Client: The target is the dinitrogenase iron-molybdenum cofactor biosynthesis protein from the Terrabacteria group: MKIAVSAQGKSVEAAVDPRFGRCPYLVIVDTATMDAEGMDNPGALAGTGAGVAAAQIAADAGAEAVITGVVGPHAFEALSSGKIRAYGPAKGSVRDAVEQFQAGQLGELQQPNAPLHAGDRRHLT

The starting nanobody is: QVQLVESGGGLVQAGGSLRLSCVVSGSVSSRYVMGWYRQAPGKQRELVAAISSLGIISYVDSVKGRFTISKDNAKKTVYLQMNSLKPEDTADYFCNLVPFSNFNNEVWGQGTQVTVSS

Predicted starting complex, target first:
Amino acid sequence: MKIAVSAQGKSVEAAVDPRFGRCPYLVIVDTATMDAEGMDNPGALAGTGAGVAAAQIAADAGAEAVITGVVGPHAFEALSSGKIRAYGPAKGSVRDAVEQFQAGQLGELQQPNAPLHAGDRRHLT
Amino acid sequence: QVQLVESGGGLVQAGGSLRLSCVVSGSVSSRYVMGWYRQAPGKQRELVAAISSLGIISYVDSVKGRFTISKDNAKKTVYLQMNSLKPEDTADYFCNLVPFSNFNNEVWGQGTQVTVSS
């Protein structure tokens, strides 16, 4: 199956970006072959609606799931609307995250796992 | 050149409904995100709802269950159905389009005013 990993770079050696939607890149991994393709996520530059744009990019690439650190309420709604499952929280490299996913060590998120966005107040650590 | 024209704003009593329309003219990428934004006087413009060309949707929490975004591809139109309107929904509402062919080439409409009286 194909999965999308939120990433700070285009390779499996890049760090996972903890934020779905606002990450600069998505790394698309085919779990059957372990082939990987890094893609820009220019939706992060759109300001708002970034989660919808990122979800569409993942869907267009054929991803059935995403691996990320945190998913806010808006990004979770976008992924659910696109029928894409979210897994996390992940950390380390993209490679590390994919290995954890294949080992069954990442849980599927059933609800958002980031604080509600309330203007400038954010609790990201 | 892509242009966006909003319509459907007006004055409505609290609890009422309005339907906004955003008509897209010109040649647009087959991949895009469109959104409805609003700006009250003295406030920053904020996203209300977004819809992608594939139909992926998101809403801001304050409108969930009350507003519905949808599109009609044949009419090249995106709608915002606003139900159970509250005075705090009073704002200028703007349609936006971001084409995937060039994310730096976003397009905005001129806006349509929604006023909700108590």
């Amino acid at each position: 199956m194909k999965i999308a990993v939120s990433a700070q770079g285009k390779s499996v050696e890049a760090a996972v970006d903890p934020r779905f939607g606002r990450c600069p890149y998505l790394v698309i991994v085919d779990t059957a072959t372990m082939d990987a393709e890094g893609m820009d996520n220019p939706g992060a530059l759109a300001g708002t609606g970034a989660g919808v744009a990122a979800a569409q990019i993942a869907a267009d690439a054929g991803a059935e799931a995403v691996i990320t650190g945190v998913v806010g309420p808006h990004a979770f709604e976008a992924l659910s609307s696109g029928k894409i499952r979210a897994y996390g929280p992940a950390k380390g490299s993209v490679r590390d995250a994919v290995e954890q996913f294949q080992a069954g060590q990442l849980g599927e998120l059933q609800q958002p796992n980031a604080p509600l966005h309330a203007g400038d107040r954010r609790h990201l650590t | 050149q892509v242009q966006l024209v909003e319509s459907g704003g007006g004055l409505v009593q609290a609890g009422g409904s309005l339907r906004l329309s955003c008509v897209v003219s010109g040649s647009v990428s087959s991949r895009y995100v469109m959104g409805w934004y609003r700006q009250a006087p003295g406030k920053q413009r904020e996203l209300v709802a977004a819809i992608s060309s594939l139909g992926i949707i998101s809403y801001v929490d304050s409108v969930k269950g009350r507003f519905t975004i949808s599109k009609d591809n044949a009419k090249k139109t995106v709608y915002l159905q606003m139900n159970s309107l509250k005075p705090e929904d009073t704002a200028d509402y703007f349609c936006n389009l971001v084409p995937f062919s060039n994310f730096n080439n976003e397009v905005w409409g001129q806006g349509t005013q929604v006023t909700v009286s108590s």

Consultant: All structures and binding effects here are model predictions, so experiments might show something different.

Client: Numbering sequentially along each chain, what does V to A at position 33 of the binder do?

Consultant: V33, in CDR1, rests against the target's helical V52 and A53. Predicted affinity decreases sharply, and no reliable binding pose emerges. Alanine is probably too short to fill this hydrophobic contact.

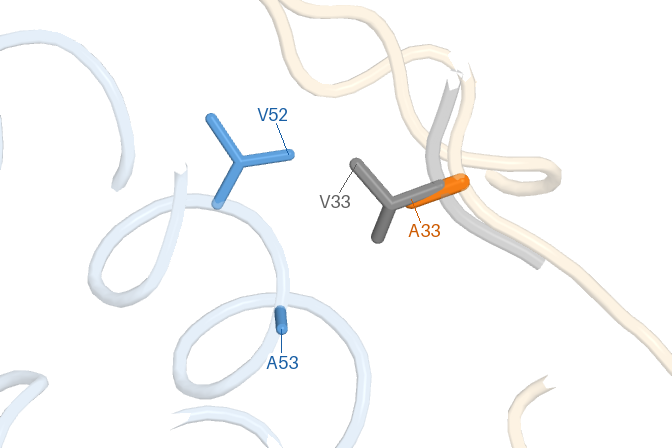
V to A at position 33, overlaid on the template pose near V52 and A53, with the old side chain gray, the new one orange and target residues blue. Only one of the repeated predictions is pictured each time, with dashes for its possible hydrogen bonds; a bond that most other predictions lack is treated as absent in the text.

Client: What about S to K at position 58?

Consultant: This CDR2 serine only grazes the target's V52, H74, E77 and A78. The mutant ranks far worse and cannot be placed with confidence. Lysine may be too long for the space, despite the acidic E77 nearby.

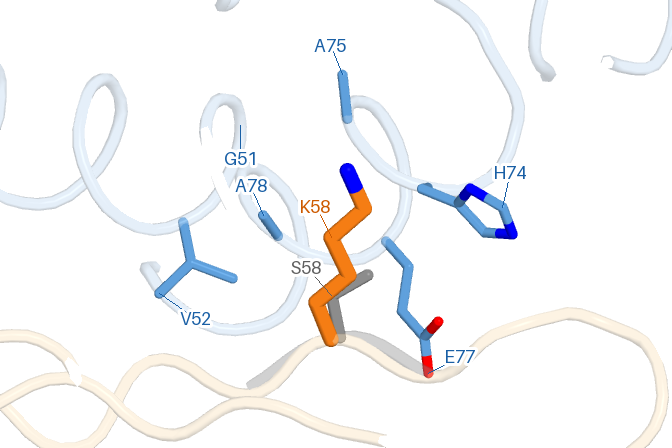
S to K at position 58, overlaid on the template pose near V52, H74, E77 and A78.

Client: And Y to H at position 59?

Consultant: Y59 hydrogen-bonds to the target's E77 through its backbone. The modelled interface improves greatly, making this mutant the template. Histidine keeps that bond and adds one from its side chain, which may explain the gain.

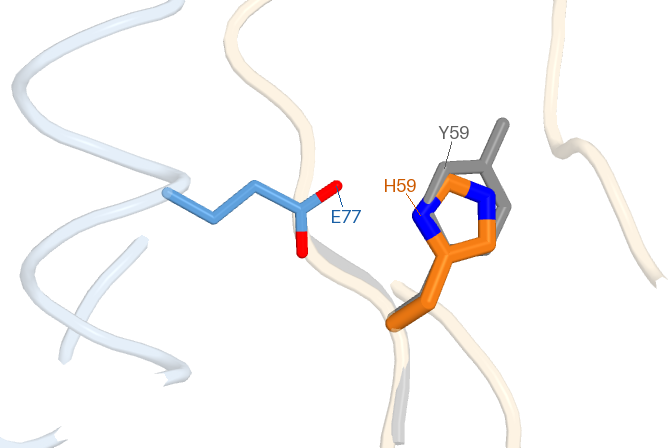
Y to H at position 59, beside the target's E77.

Client: How does S to Y at position 53 fare?

Consultant: S53, in CDR2, bonds to the target's Q56 through both backbone and side chain. Predicted affinity is much lower, with no dependable pose. A bulky ring probably cannot reproduce serine's short-range hydrogen bonding.

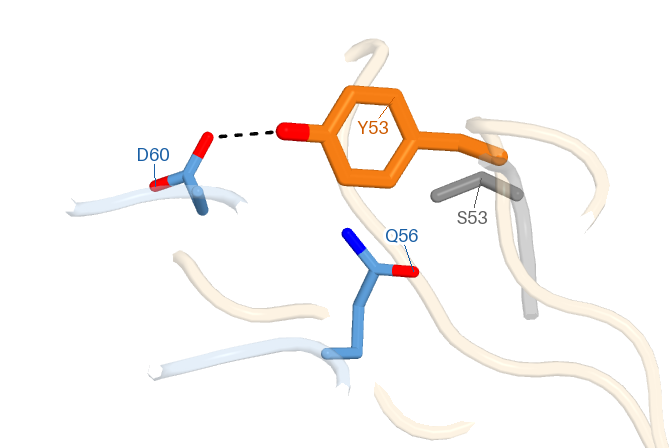
S to Y at position 53, near the target's Q56 and D60.

Client: What happens with R to L at position 31?

Consultant: R31, in CDR1, lies against the target's D60 and forms a salt bridge with it. This mutant is expected to be a far weaker binder, and its placement is uncertain. Losing the charge pair is the likely cause.

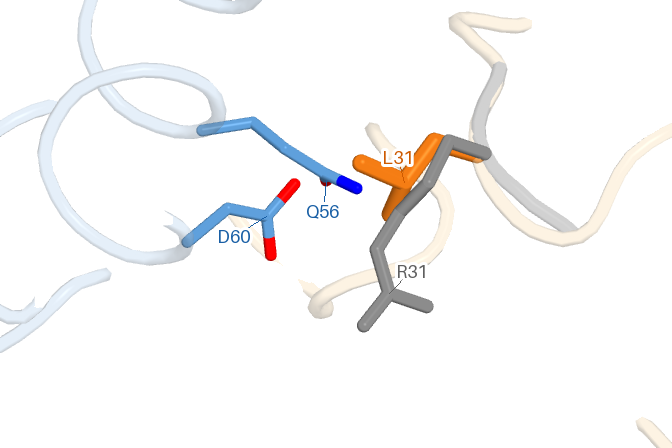
R to L at position 31, overlaid on the template pose near Q56 and D60.

Client: And R to Y at position 31?

Consultant: The same salt bridge is at stake. The modelled interface deteriorates badly. Tyrosine still leans on D60, suggesting that contact without positive charge is insufficient.

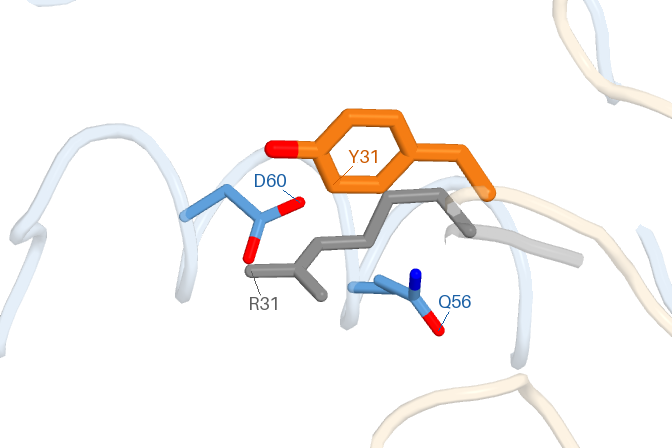
R to Y at position 31, near the target's Q56 and D60.

Client: What does V to Q at position 98 do?

Consultant: V98, in CDR3, has no lasting contact with the target. Predicted affinity increases, and the mutation joins the template. Glutamine hydrogen-bonds to the backbone of the target's loop residues G47 and T48. That seems to outweigh a lost contact between the binder's A50 and the target's V52.

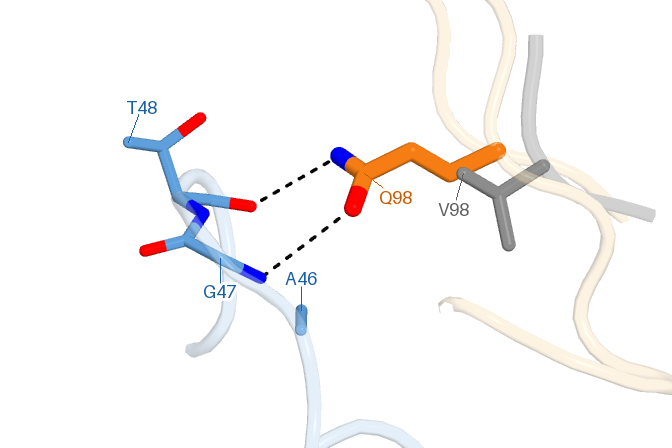
V to Q at position 98, beside the target's A46, G47 and T48.

Client: How about I to L at position 57?

Consultant: The binder's I57 hydrogen-bonds through its backbone to the target's S81. Predicted affinity is essentially unchanged, so the template stays. Leucine keeps that bond, touches E77 and S81, and adds a backbone-to-backbone bond with A78. Those extra contacts bring no evident benefit.

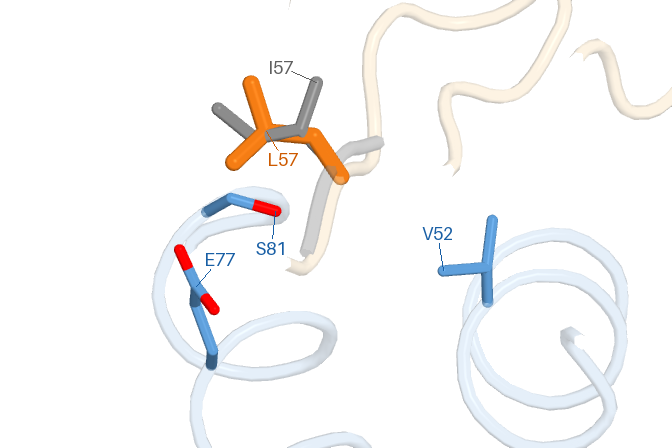
I to L at position 57, near the target's V52, E77 and S81.

Client: And F to R at position 100?

Consultant: F100, in CDR3, covers A53, Q56 and I57 on a target helix. The mutant ranks much worse and has no convincing pose. This largely nonpolar patch probably suits a charged side chain poorly.

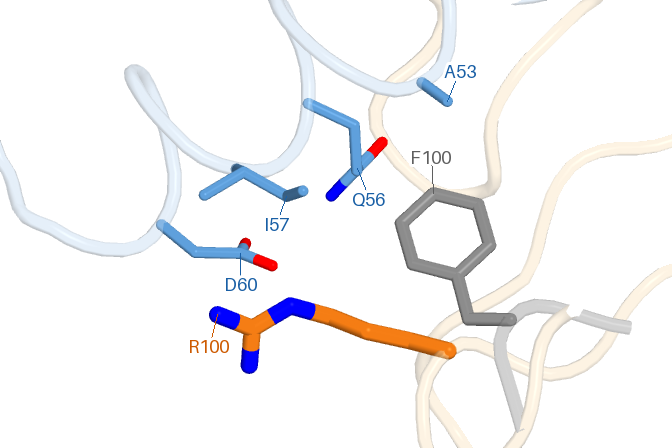
F to R at position 100, near the target's A53, Q56, I57 and D60.

Client: What about S to V at position 58?

Consultant: In the current template, S58 sits against the target's H74 and E77. Predicted affinity decreases. Valine also reaches V52 and A78, but the binder's H59 loses its side-chain bond to E77. As with lysine, extra bulk may crowd this spot.

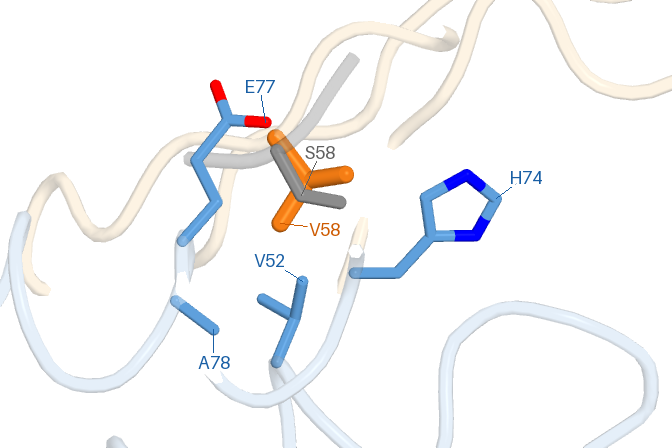
S to V at position 58, among the target's V52, H74, E77 and A78.

Client: Suppose we combine S to G at position 52, I to W at position 57, S to G at position 58 and F to V at position 103?

Consultant: On the target, S52 bonds to Q56, the binder's I57 bonds to S81, and S58 touches H74 and E77. F103 covers P42, G43, A46 and A53. Predicted affinity drops steeply, leaving no trustworthy pose. The glycines may loosen CDR2, but no single mutation can be blamed.

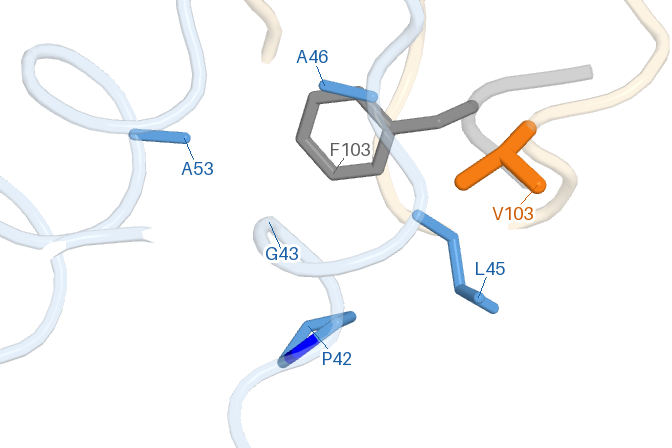
F to V at position 103, overlaid on the template pose near P42, G43, A46 and A53.

Client: What about L to N at position 54, I to A at position 56, S to R at position 58 and F to K at position 103?

Consultant: L54 lies on the target's Q56 and bonds to it through its backbone. I56 nestles among the target's V52, A55, Q56, A78 and G82, while S58 and F103 sit as just described. A much weaker binder is expected, with no settled pose. Removing three large hydrophobic side chains is a plausible cause, though R58 could also interfere.

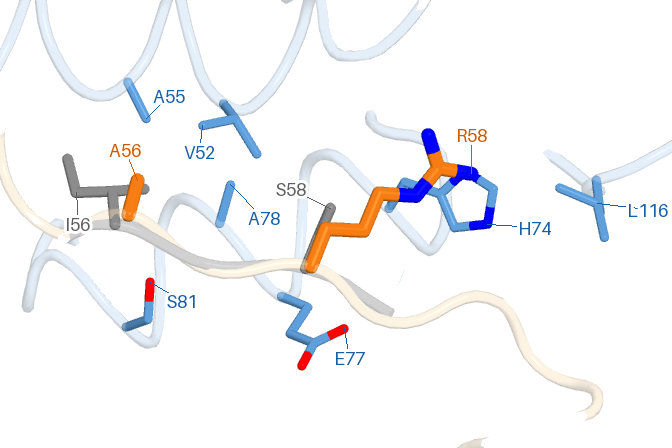
I to A at position 56 and S to R at position 58, overlaid on the template pose near V52, A55, E77 and A78.

Client: And S to T at position 52, S to R at position 58, F to M at position 100 and F to W at position 103?

Consultant: The serines meet the target's Q56, H74 and E77, and the phenylalanines cover its surface around A53. The modelled interface deteriorates severely, and the pose is unresolved. Arginine may crowd position 58, though the four effects cannot be separated.

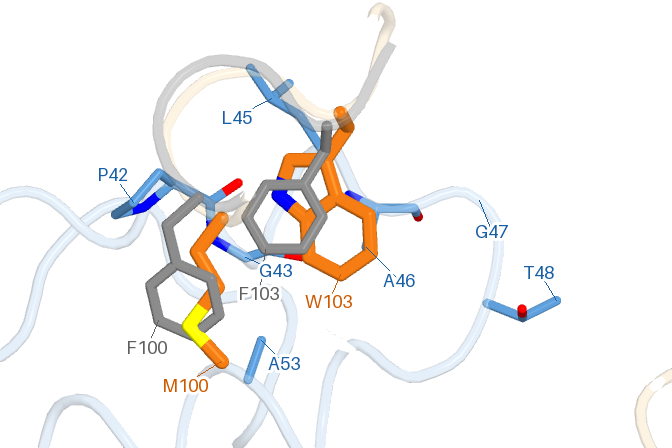
F to W at position 103 and F to M at position 100, overlaid on the template pose near P42, A46 and A53.

Client: What does S to T at position 52 do alone?

Consultant: S52 touches and hydrogen-bonds to the target's Q56. The mutant ranks worse. Threonine preserves both contacts and reaches V52. Elsewhere, the binder's R31 gains packing on D60 and its I57 a backbone bond with A78, but Q98 loses its bond to T48. The extra methyl may shift the binder's seating.

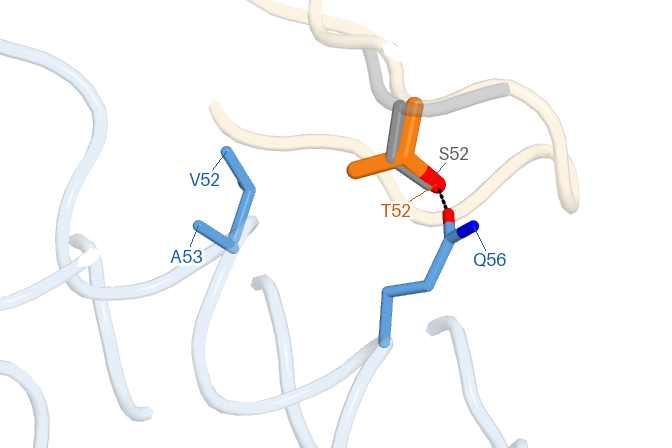
S to T at position 52, near the target's V52, A53 and Q56.

Client: How does R to Y at position 31 fare on the current template?

Consultant: R31 still forms its salt bridge with the target's D60. Predicted affinity is far lower, and this time no credible pose appears. Again, the positive charge seems to matter.

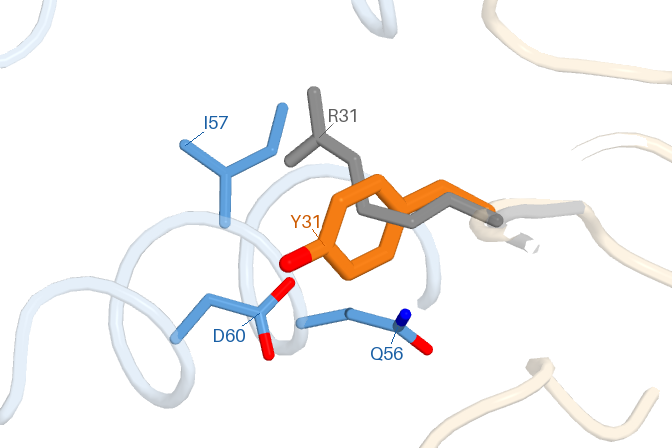
R to Y at position 31, overlaid on the template pose near the target's Q56, I57 and D60.

Client: What about R to N at position 31, I to N at position 56, H to M at position 59 and F to V at position 103?

Consultant: R31 pairs with the target's D60, I56 fills the patch between V52 and A78, H59 bonds to E77, and F103 covers the area around P42. This mutant ranks far worse, without a reliable pose. Losing the salt bridge could suffice, and a polar N56 may compound it.

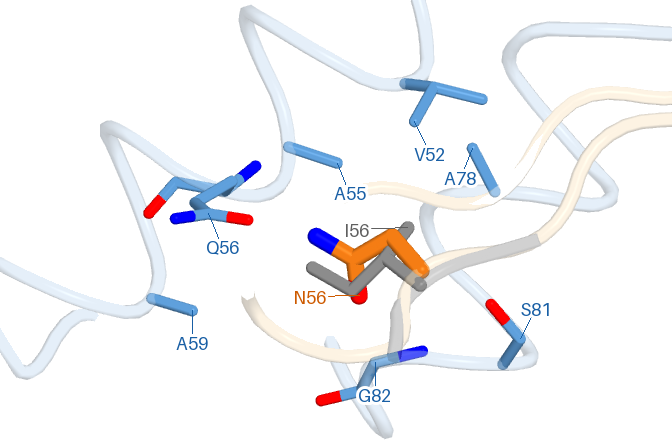
I to N at position 56, overlaid on the template pose near V52, A55, A78 and G82.

Client: And I to L at position 57, F to I at position 100, F to P at position 103 and E to D at position 106?

Consultant: The binder's I57 bonds to the target's S81, both phenylalanines reach A53 and its surroundings, and E106 makes no steady contact. Predicted affinity is higher, so all four enter the template. L57 keeps the S81 bond, packs there and adds a backbone bond with A78. I100 rests on the target's Q56 and I57, and P103 on L45 and A46. D106 stays unengaged, and Q98 loses its T48 bond. Since L57 alone was neutral, the reshaped CDR3 may be responsible, but no one mutation earns the credit.

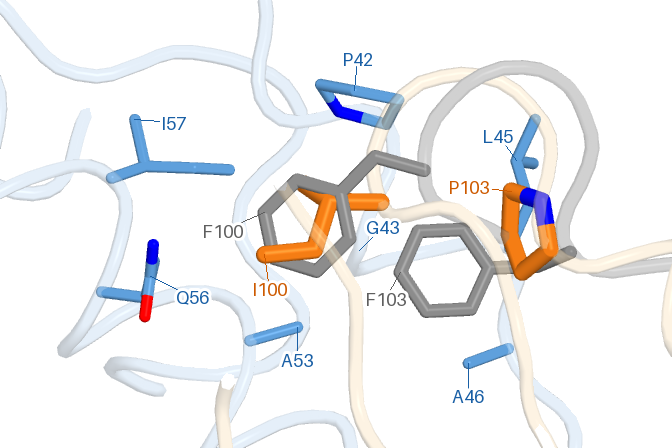
F to I at position 100 and F to P at position 103, near the target's L45, A46, Q56 and I57.

Client: What about L to Y at position 57, H to F at position 59, S to D at position 101 and N to S at position 104?

Consultant: L57 engages the target's A78 and S81, and H59 bonds to E77. S101 just brushes P42, as N104 does L45. The mutant ranks about the same, so the template stays. Y57 lies on E77 and S81, keeping the S81 bond but losing the A78 one. F59 makes backbone bonds to H74 and E77. D101 still only skims P42, S104 has no steady contact, and I100 gains contact with A53. These gains may offset the losses, including histidine's side-chain bond.

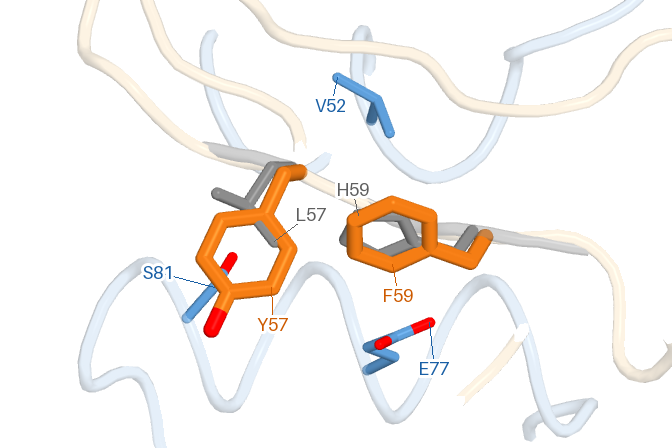
L to Y at position 57 and H to F at position 59, near the target's V52, E77 and S81.

Client: Which design is best overall?

Consultant: The template carrying L57, H59, Q98, I100, P103 and D106. It ranks far better than the start and has a confidently predicted interface: QVQLVESGGGLVQAGGSLRLSCVVSGSVSSRYVMGWYRQAPGKQRELVAAISSLGILSHVDSVKGRFTISKDNAKKTVYLQMNSLKPEDTADYFCNLQPISNPNNDVWGQGTQVTVSS

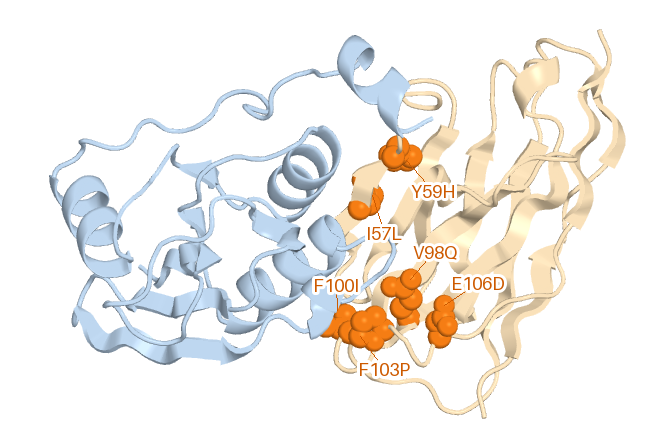
The final complex, with the target pale blue, the binder pale orange and side chains that differ from the start as orange spheres.

Client: What does this target want from a binder?

Consultant: The predictions favor hydrophobic cover for the target helix running from V52 to D60, supplied by the binder's V33, L54, I56 and I100, with P103 on the nearby L45 and A46. Around that, they favor a positive R31 facing D60, small serines at 52 and 53 bonding to Q56, and a small residue at 58.

Backbone bonds from binder positions 57 and 59 hold the target's A78, S81 and E77. Histidine at 59 gives the largest predicted gain, though its side-chain bond may be replaceable. Glutamine is favored over valine at 98, although its loop bonds do not persist in the final model. The framework's Y37 and L47 meet the target's T48, V60 meets H74 and K64 pairs with E77, but these positions were never varied.

The predictions argue against removing the charge at 31, shrinking V33, enlarging the serines at 52, 53 or 58, or putting arginine at 100.